The target is a nucleotidyltransferase from Amnibacterium.

Target sequence: MAVAIGSPQDADLVTGSSGRPRLLRWHARTYRVTDAPTPLEDALASMTTHPLPVHGWRFQGTCTHDGETLVFDVVALGAGWRVLKTYA

Starting nanobody, numbered sequentially along its chain: DVQLVESGGGLVQPGGSLRLSCAASGFTFSSYVMGWFRQAPGKEREFIGAIFSRDSFPYYAVSEKGRFTISRDNSKNTLYLQMNSLRPEDTAVYYCAASPRPSAISEDPSDYDYWGQGTLVTVSS

Predicted complex (target, then binder):
Amino acid sequence: MAVAIGSPQDADLVTGSSGRPRLLRWHARTYRVTDAPTPLEDALASMTTHPLPVHGWRFQGTCTHDGETLVFDVVALGAGWRVLKTYA
Amino acid sequence: DVQLVESGGGLVQPGGSLRLSCAASGFTFSSYVMGWFRQAPGKEREFIGAIFSRDSFPYYAVSEKGRFTISRDNSKNTLYLQMNSLRPEDTAVYYCAASPRPSAISEDPSDYDYWGQGTLVTVSS
């Protein structure tokens, strides 16, 4: 299974005491994290022979308003967080 | 020189309301995540909620849902906490805190760089 890399988009992230994602705000929508987030570095390592030099997370988020559920790859870029890719 | 100064604390009866203010200076207020914490006697500092810089969206600890409202006025460099339906267990010193990461709220006090000296709220009959 190949992981596609798209254009980063600005996002806001809430983390718990362990630094793990709990909630994502993206495109004026709120997604509650509904799985156990995985460091993005680990999630991508099995897909390439050259790991991406990023700090980030892969997690499932469920929209609080309508239940839309996506998997998000988010990365730390500059002073903020960006959604790199989503999966339906 | 960064300063955060809380005000508005005091003695209030159960069921009452208070509005706390946090005046900020020494940094670009609109670029910071701002949060409220409290510390009751004999307890660890507890996250109440915080507000993102990008769109001023507030995030609240589950235990505080519905009674407290966090807002910010970037033109006045001021963070607010409106507390309603106060209970004796809300008695604590309330602190504002600031994080330089504009797109990340953390529930962990160690992720906040700047802190006020606190304002005491006492809820008693």

All structures and binding effects described here are computed, and none has been tested by experiment.

## Variant 1: two serines in CDR3

What happens when S103T + S106L enlarges two side chains in the nanobody's CDR3 loop?

Prediction: The variant ranks far worse than the start and is dropped. Originally, Ser103 rests against target Asp12 and hydrogen-bonds to the backbones of target Leu13 and Trp81, while Ser106 only grazes target Thr15 and Gly16. The mutated nanobody has no reliable modeled placement. Crowding is possible, but neither mutation can be blamed alone.

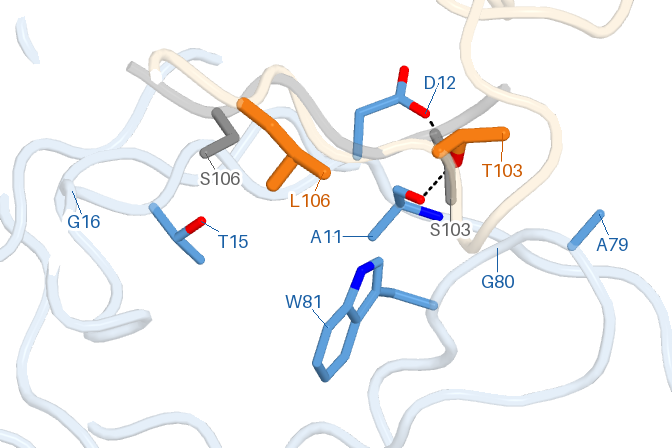
S103T + S106L, with old side chains in gray, new ones in orange, and target residues including Asp12, Thr15 and Trp81 in blue. Only one of the repeated predictions is pictured each time, with dashes for its possible hydrogen bonds; a bond that most other predictions lack is treated as absent in the text.

## Variant 2: an amide at 108

Does it matter if D108N removes a negative charge from CDR3 while keeping the side chain's shape?

Prediction: Binding is expected to strengthen greatly, and D108N is carried forward. Asp108 lies against target Ser17; Asn108 keeps that contact and adds a hydrogen bond to its backbone. An amide can donate a hydrogen bond where a carboxylate cannot, which may explain the gain, even though binder Arg54 loses its bond to the backbone of target Ala11.

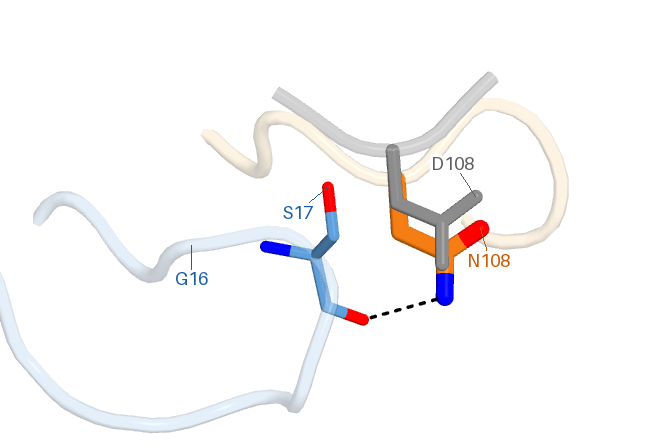
D108N beside target Gly16 and Ser17.

## Variant 3: lysine at 52

How does F52K, which trades an aromatic ring in CDR2 for a positive charge, affect the design?

Prediction: It ranks far below the best design so far. Binder Phe52 nestles against target Asp12, Leu13, Val14 and Arg25, and with lysine no dependable complex emerges. Although lysine could in principle pair with the aspartate, this patch seems to prefer a flat, nonpolar ring.

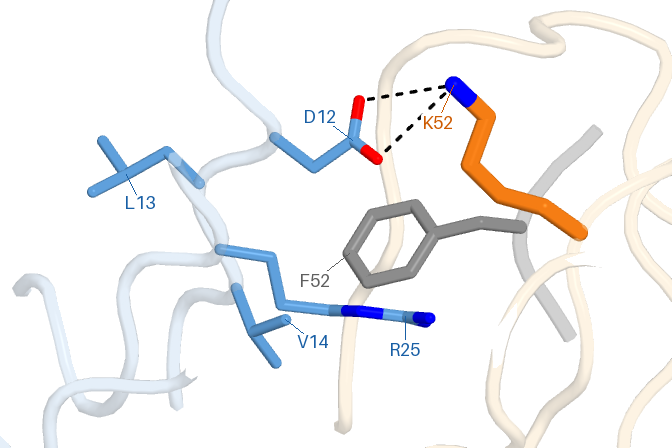
F52K among target Asp12, Leu13, Val14 and Arg25.

## Variant 4: tyrosine at 52

What about F52Y, which keeps the ring and adds a hydroxyl?

Prediction: This too is predicted to weaken binding sharply, so Phe52 stays. The nanobody can no longer be placed with confidence on the patch around target Val14. The hydroxyl may lack room there, or be buried without a hydrogen-bond partner.

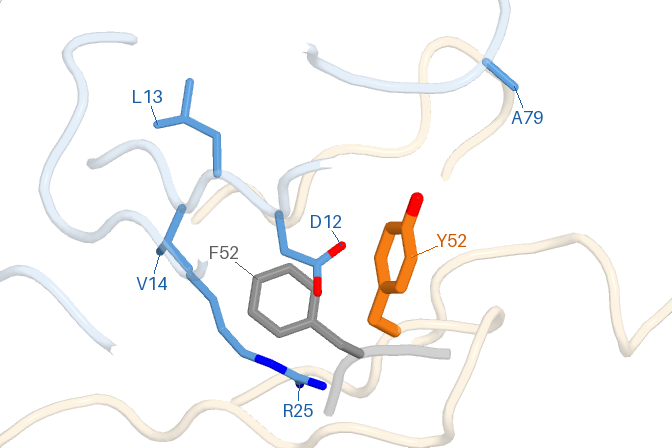
F52Y with target Asp12, Leu13, Val14, Arg25 and Ala79.

## Variant 5: leucine at 57

What follows when F57L swaps another CDR2 ring for a branched hydrophobic side chain?

Prediction: The variant ranks worse, and Phe57 is kept. Both side chains touch target Arg25, but a ring probably offers a better surface for arginine's flat charged group. Binder Arg54 also stops packing against target Asp12.

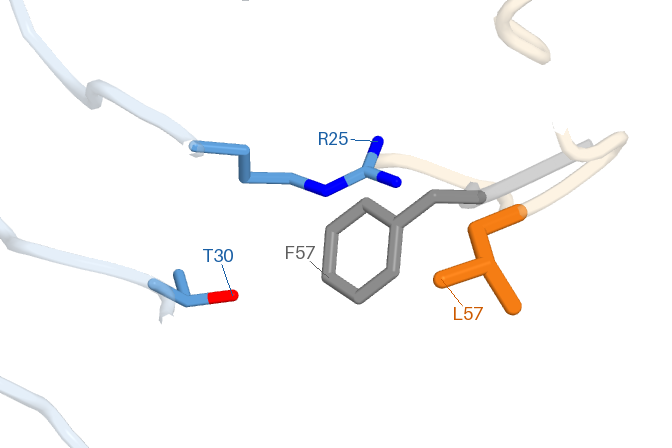
F57L near target Arg25 and Thr30.

## Variant 6: tryptophan at 103, serine at 107

How does CDR3 respond to S103W + E107S, which enlarges one side chain and shortens another?

Prediction: Modeled binding is much weaker, and neither mutation is kept. Beforehand, binder Ser103 and Glu107 form backbone hydrogen bonds with target Leu13 and Thr15, respectively, and Glu107 makes a salt bridge to target Arg22. Afterward, the binding geometry is uncertain. A rigid tryptophan might disrupt this pairing along the target strand, though its effect is not isolated.

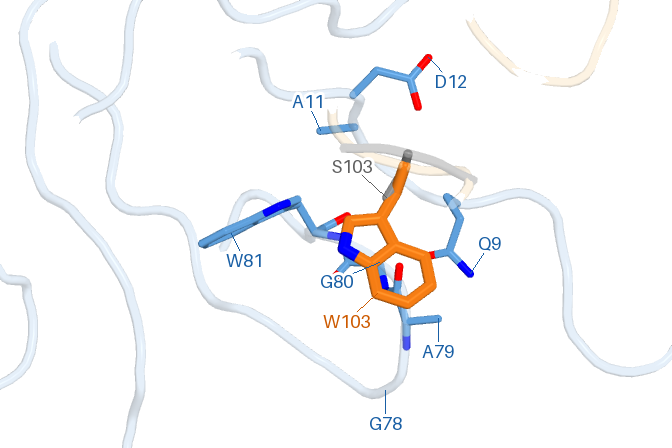
S103W overlaid on the earlier design's pose, near target Asp12, Gly80 and Trp81.

## Variant 7: proline at 53

What does S53P do by placing a proline in CDR2?

Prediction: It ranks better and joins D108N in the best design so far. Neither serine nor proline makes a lasting contact with the target, so contacts do not explain the result. Proline restricts the backbone and might steady the loop that presents binder Phe52.

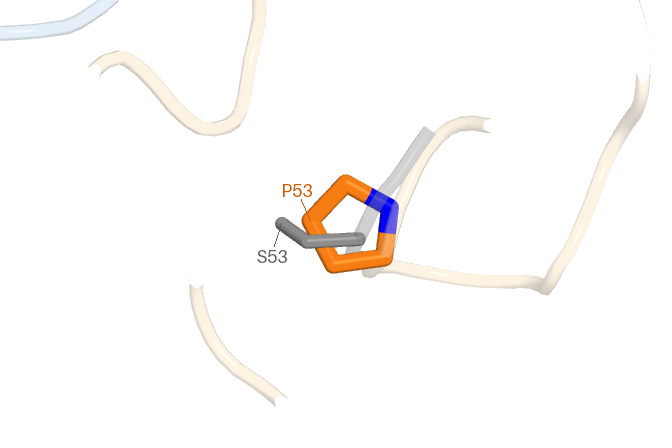
S53P, with no target residue close enough to be drawn.

## Variant 8: arginine at 103, threonine at 104

Where does S103R + A104T, a change to two CDR3 neighbors, leave the design?

Prediction: The pair is predicted to strengthen binding, and both mutations are carried forward. Arg103 keeps serine's contact with target Asp12 and its backbone bond to target Leu13. It adds a salt bridge to that aspartate, a hydrogen bond to the backbone of target Ala11 and contact with target Gly80.

Meanwhile, Thr104 hydrogen-bonds to target Trp81, which Ala104 only brushed. Either set of new polar contacts could account for the gain.

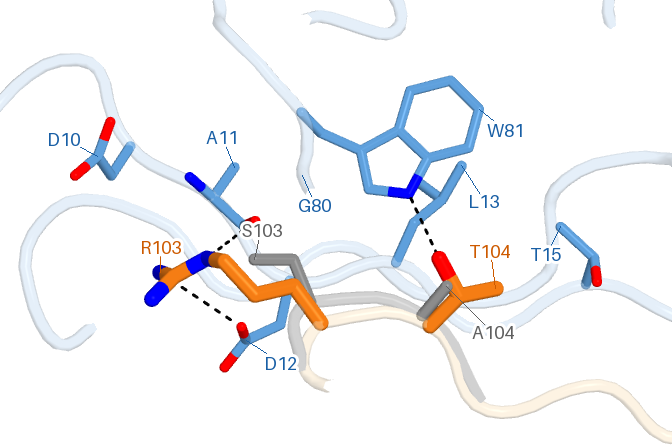
S103R + A104T with target Ala11, Asp12, Leu13, Gly80 and Trp81.

## Variant 9: valine at 59

What is the effect of Y59V, which puts a smaller side chain in CDR2?

Prediction: The ranking is about the same, and Tyr59 stays. Tyrosine covers target Val14 and Leu23, whereas valine reaches only Val14. Binder Tyr60 gains a backbone hydrogen bond to target Arg22, and binder Val62 settles against the same arginine, perhaps offsetting the loss.

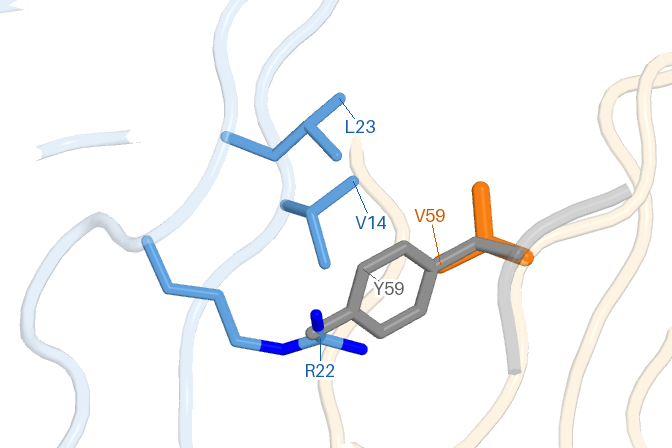
Y59V beside target Val14, Arg22 and Leu23.

## Variant 10: tyrosine at 108

How does a ring compare with an amide when N108Y is made in CDR3?

Prediction: Binding is expected to weaken, so Asn108 remains. Tyrosine still leans on target Ser17 but loses the hydrogen bond to its backbone. Aspartate also lacks that bond and also ranks below asparagine, suggesting that the bond matters more than contact alone.

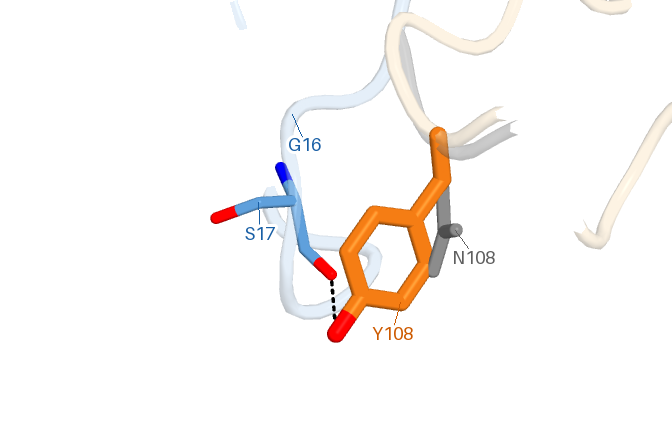
N108Y next to target Gly16 and Ser17.

## Variant 11: glutamine at 52, serine at 104

What comes of F52Q + T104S, which puts an amide in CDR2 and trims a methyl group from CDR3?

Prediction: This variant ranks far worse and is set aside. In the best design so far, Phe52 lies against target Asp12, Val14 and Arg25, and Thr104 bonds to target Trp81. The variant has no trustworthy arrangement to compare. Losing the ring is a plausible cause, given the other mutations at 52, but T104S may contribute.

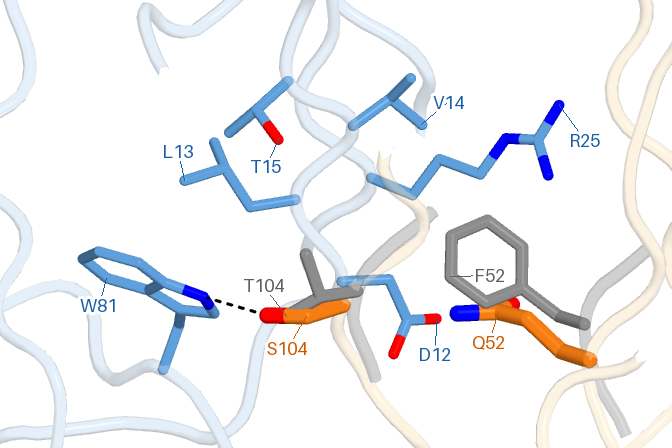
F52Q + T104S with target Asp12, Val14, Arg25 and Trp81.

## Variant 12: tyrosine at 106

What happens when S106Y alone adds an aromatic ring to CDR3?

Prediction: Computed binding weakens greatly, and Ser106 is retained. Serine only skims target Thr15 and Gly16, yet tyrosine leaves the nanobody without a convincing fit. Together with the earlier variant containing S106L, this suggests that position 106 needs to stay small. Light contact need not mean spare room.

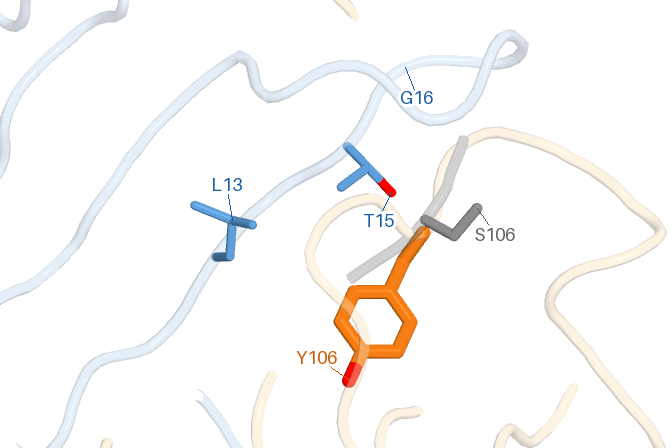
S106Y overlaid on the earlier design's pose, near target Leu13, Thr15 and Gly16.

## Variant 13: phenylalanine at 59, arginine at 107

How does Y59F + E107R fare, removing a CDR2 hydroxyl and reversing a CDR3 charge?

Prediction: It ranks far worse and is not adopted. Phe59 preserves tyrosine's contacts with target Val14 and Leu23. Arg107 keeps the backbone bond to target Thr15 and the contact with target Gly16, but it puts a positive charge beside target Arg22, where glutamate made a salt bridge. Repulsion is the likelier explanation, although the mutations are not tested separately.

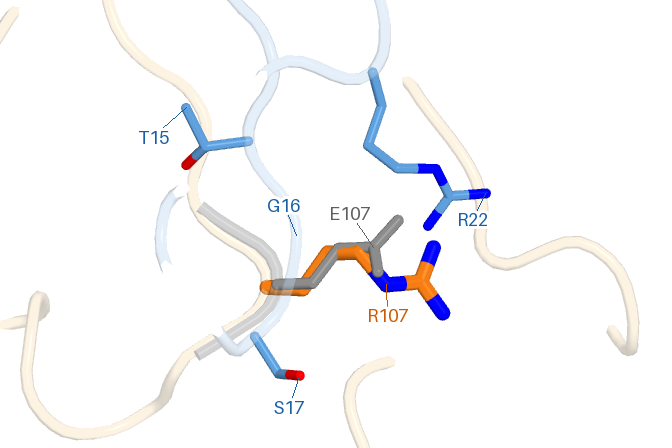
E107R with target Thr15, Gly16, Ser17 and Arg22.

## Variant 14: leucines at 59 and 103

What if Y59L + R103L places a leucine in both CDR2 and CDR3?

Prediction: A large loss of binding is predicted, and the pair is discarded. Tyr59's ring, which meets target Val14 and Leu23, is gone, as is Arg103's charge next to target Asp12, and the model finds no reliable docking. Since position 59 accepts valine, a nonpolar leucine beside the aspartate is the stronger suspect, but this remains an inference.

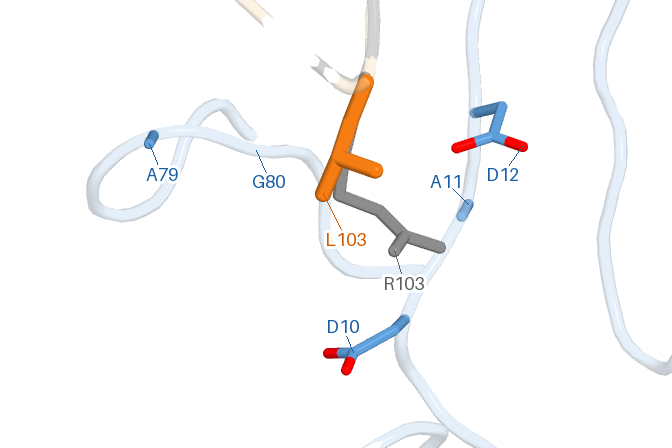
R103L overlaid on the earlier design's pose, near target Ala11, Asp12 and Gly80.

## Variant 15: alanine at 107

What changes when E107A cuts the CDR3 glutamate back to a methyl group?

Prediction: The ranking hardly moves, and Glu107 stays. Alanine gives up the salt bridge and packing with target Arg22 but retains the backbone bond to target Thr15 and contact with target Gly16. Binder Pro102 also gains packing against target Ala79. The salt bridge appears dispensable, and removing a charge may be quite different from reversing it.

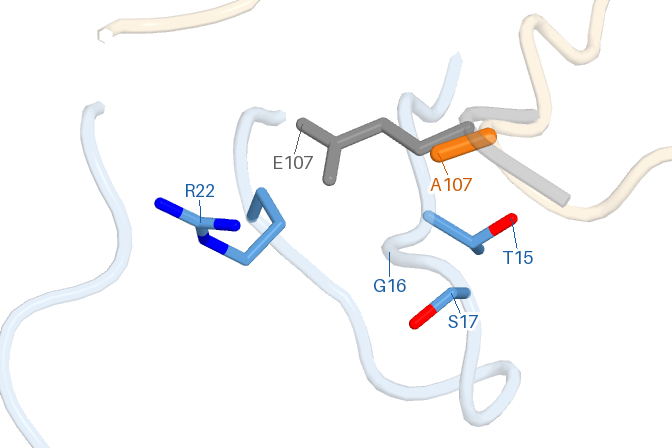
E107A near target Thr15, Gly16 and Arg22.

## Variant 16: lysine at 54, glycine at 102

How does R54K + P102G rank, exchanging positive residues in CDR2 and removing a CDR3 proline?

Prediction: It is roughly level with the best design so far and is not carried forward. Arg54 forms a salt bridge with target Asp12 but also sits near the like charge of target Arg25, while Pro102 just reaches target Ala79. Neither replacement holds a steady contact, and binder Arg103 loses its packing against target Asp12. Giving up an attraction and a repulsion together may leave little net effect.

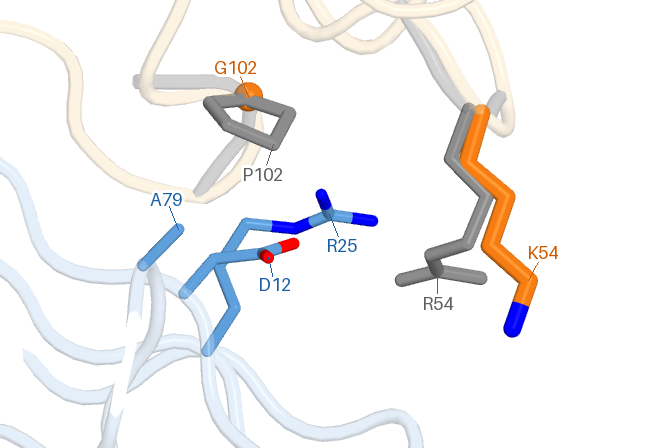
R54K + P102G with target Asp12, Arg25 and Ala79.

## Variant 17: lysine at 54, serine at 103

What results from R54K + R103S, which replaces an arginine in each of these loops?

Prediction: Expected binding is about the same, so both arginines remain. Their salt bridges to target Asp12 vanish, Lys54 scarcely reaches it, and binder Asp55 now brings a like charge close. However, Ser103 hydrogen-bonds to that target aspartate and keeps the backbone bond to target Leu13. With Thr104 present, a small polar residue at 103 seems sufficient.

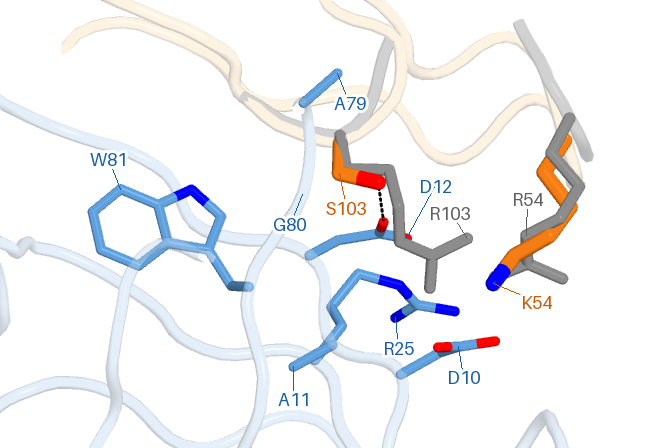
R54K + R103S among target Ala11, Asp12, Arg25 and Trp81.

## Variant 18: lysine at 54 alone

What does R54K do by itself?

Prediction: It ranks about the same, and Arg54 is kept. Lysine makes no persistent target contact, losing both the bridge to target Asp12 and the proximity to target Arg25. This supports the idea that Arg54 contributes little on balance.

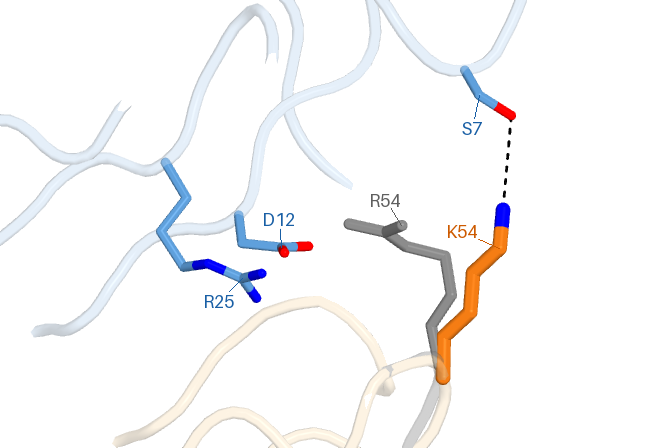
R54K near target Ser7, Asp12 and Arg25.

## Variant 19: leucine at 107

How does a hydrophobic side chain compare with an acidic one when E107L is made in CDR3?

Prediction: Modeled binding is essentially unchanged, and Glu107 remains. Leucine cannot form the salt bridge, but it still rests against target Gly16 and Arg22 and keeps the backbone bond to target Thr15. Binder Arg54 also loses its bridge to target Asp12. As with alanine, the backbone contact seems to matter more than the negative charge.

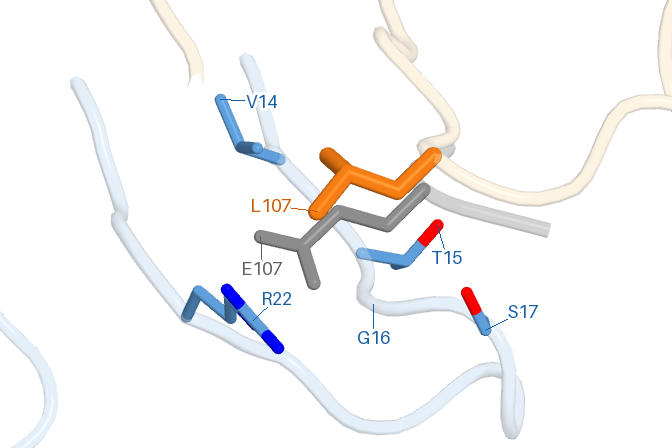
E107L beside target Thr15, Gly16 and Arg22.

## The best design and what the target favors

The best design overall carries S53P + S103R + A104T + D108N. It ranks far better than the start, and its interface is predicted with confidence.

Final sequence: DVQLVESGGGLVQPGGSLRLSCAASGFTFSSYVMGWFRQAPGKEREFIGAIFPRDSFPYYAVSEKGRFTISRDNSKNTLYLQMNSLRPEDTAVYYCAASPRPRTISENPSDYDYWGQGTLVTVSS

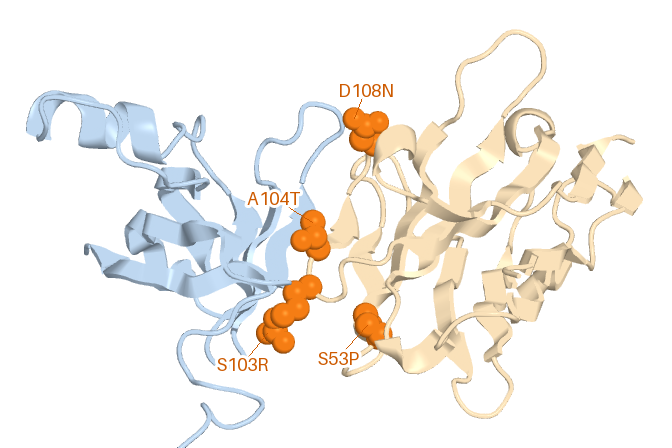
The final complex, with the target in pale blue, the nanobody in pale orange, and side chains that differ from the start as orange spheres.

The predictions favor a CDR3 that pairs with the target strand at Leu13 and Thr15 through the backbones of binder residues 103, 105 and 107, with Ile105 against target Val14. Around this pairing they favor hydrogen-bond donors: arginine or serine at 103 by target Asp12, threonine at 104 by target Trp81 and, most clearly, asparagine at 108 by target Ser17.

In CDR2, they favor phenylalanine at 52 over target Val14 and its neighbors, phenylalanine at 57 against target Arg25, and proline at 53. Binder Asp55 also pairs with that arginine, though it is never varied. There is more freedom at 54 (arginine or lysine), 59 (tyrosine or valine) and 107 (glutamate, alanine or leucine).

The predictions argue against replacing Phe52, even with tyrosine, and against bulk at 106. Less certainly, because the evidence comes from paired mutations, they also disfavor threonine, leucine or tryptophan at 103 and a positive charge at 107 facing target Arg22.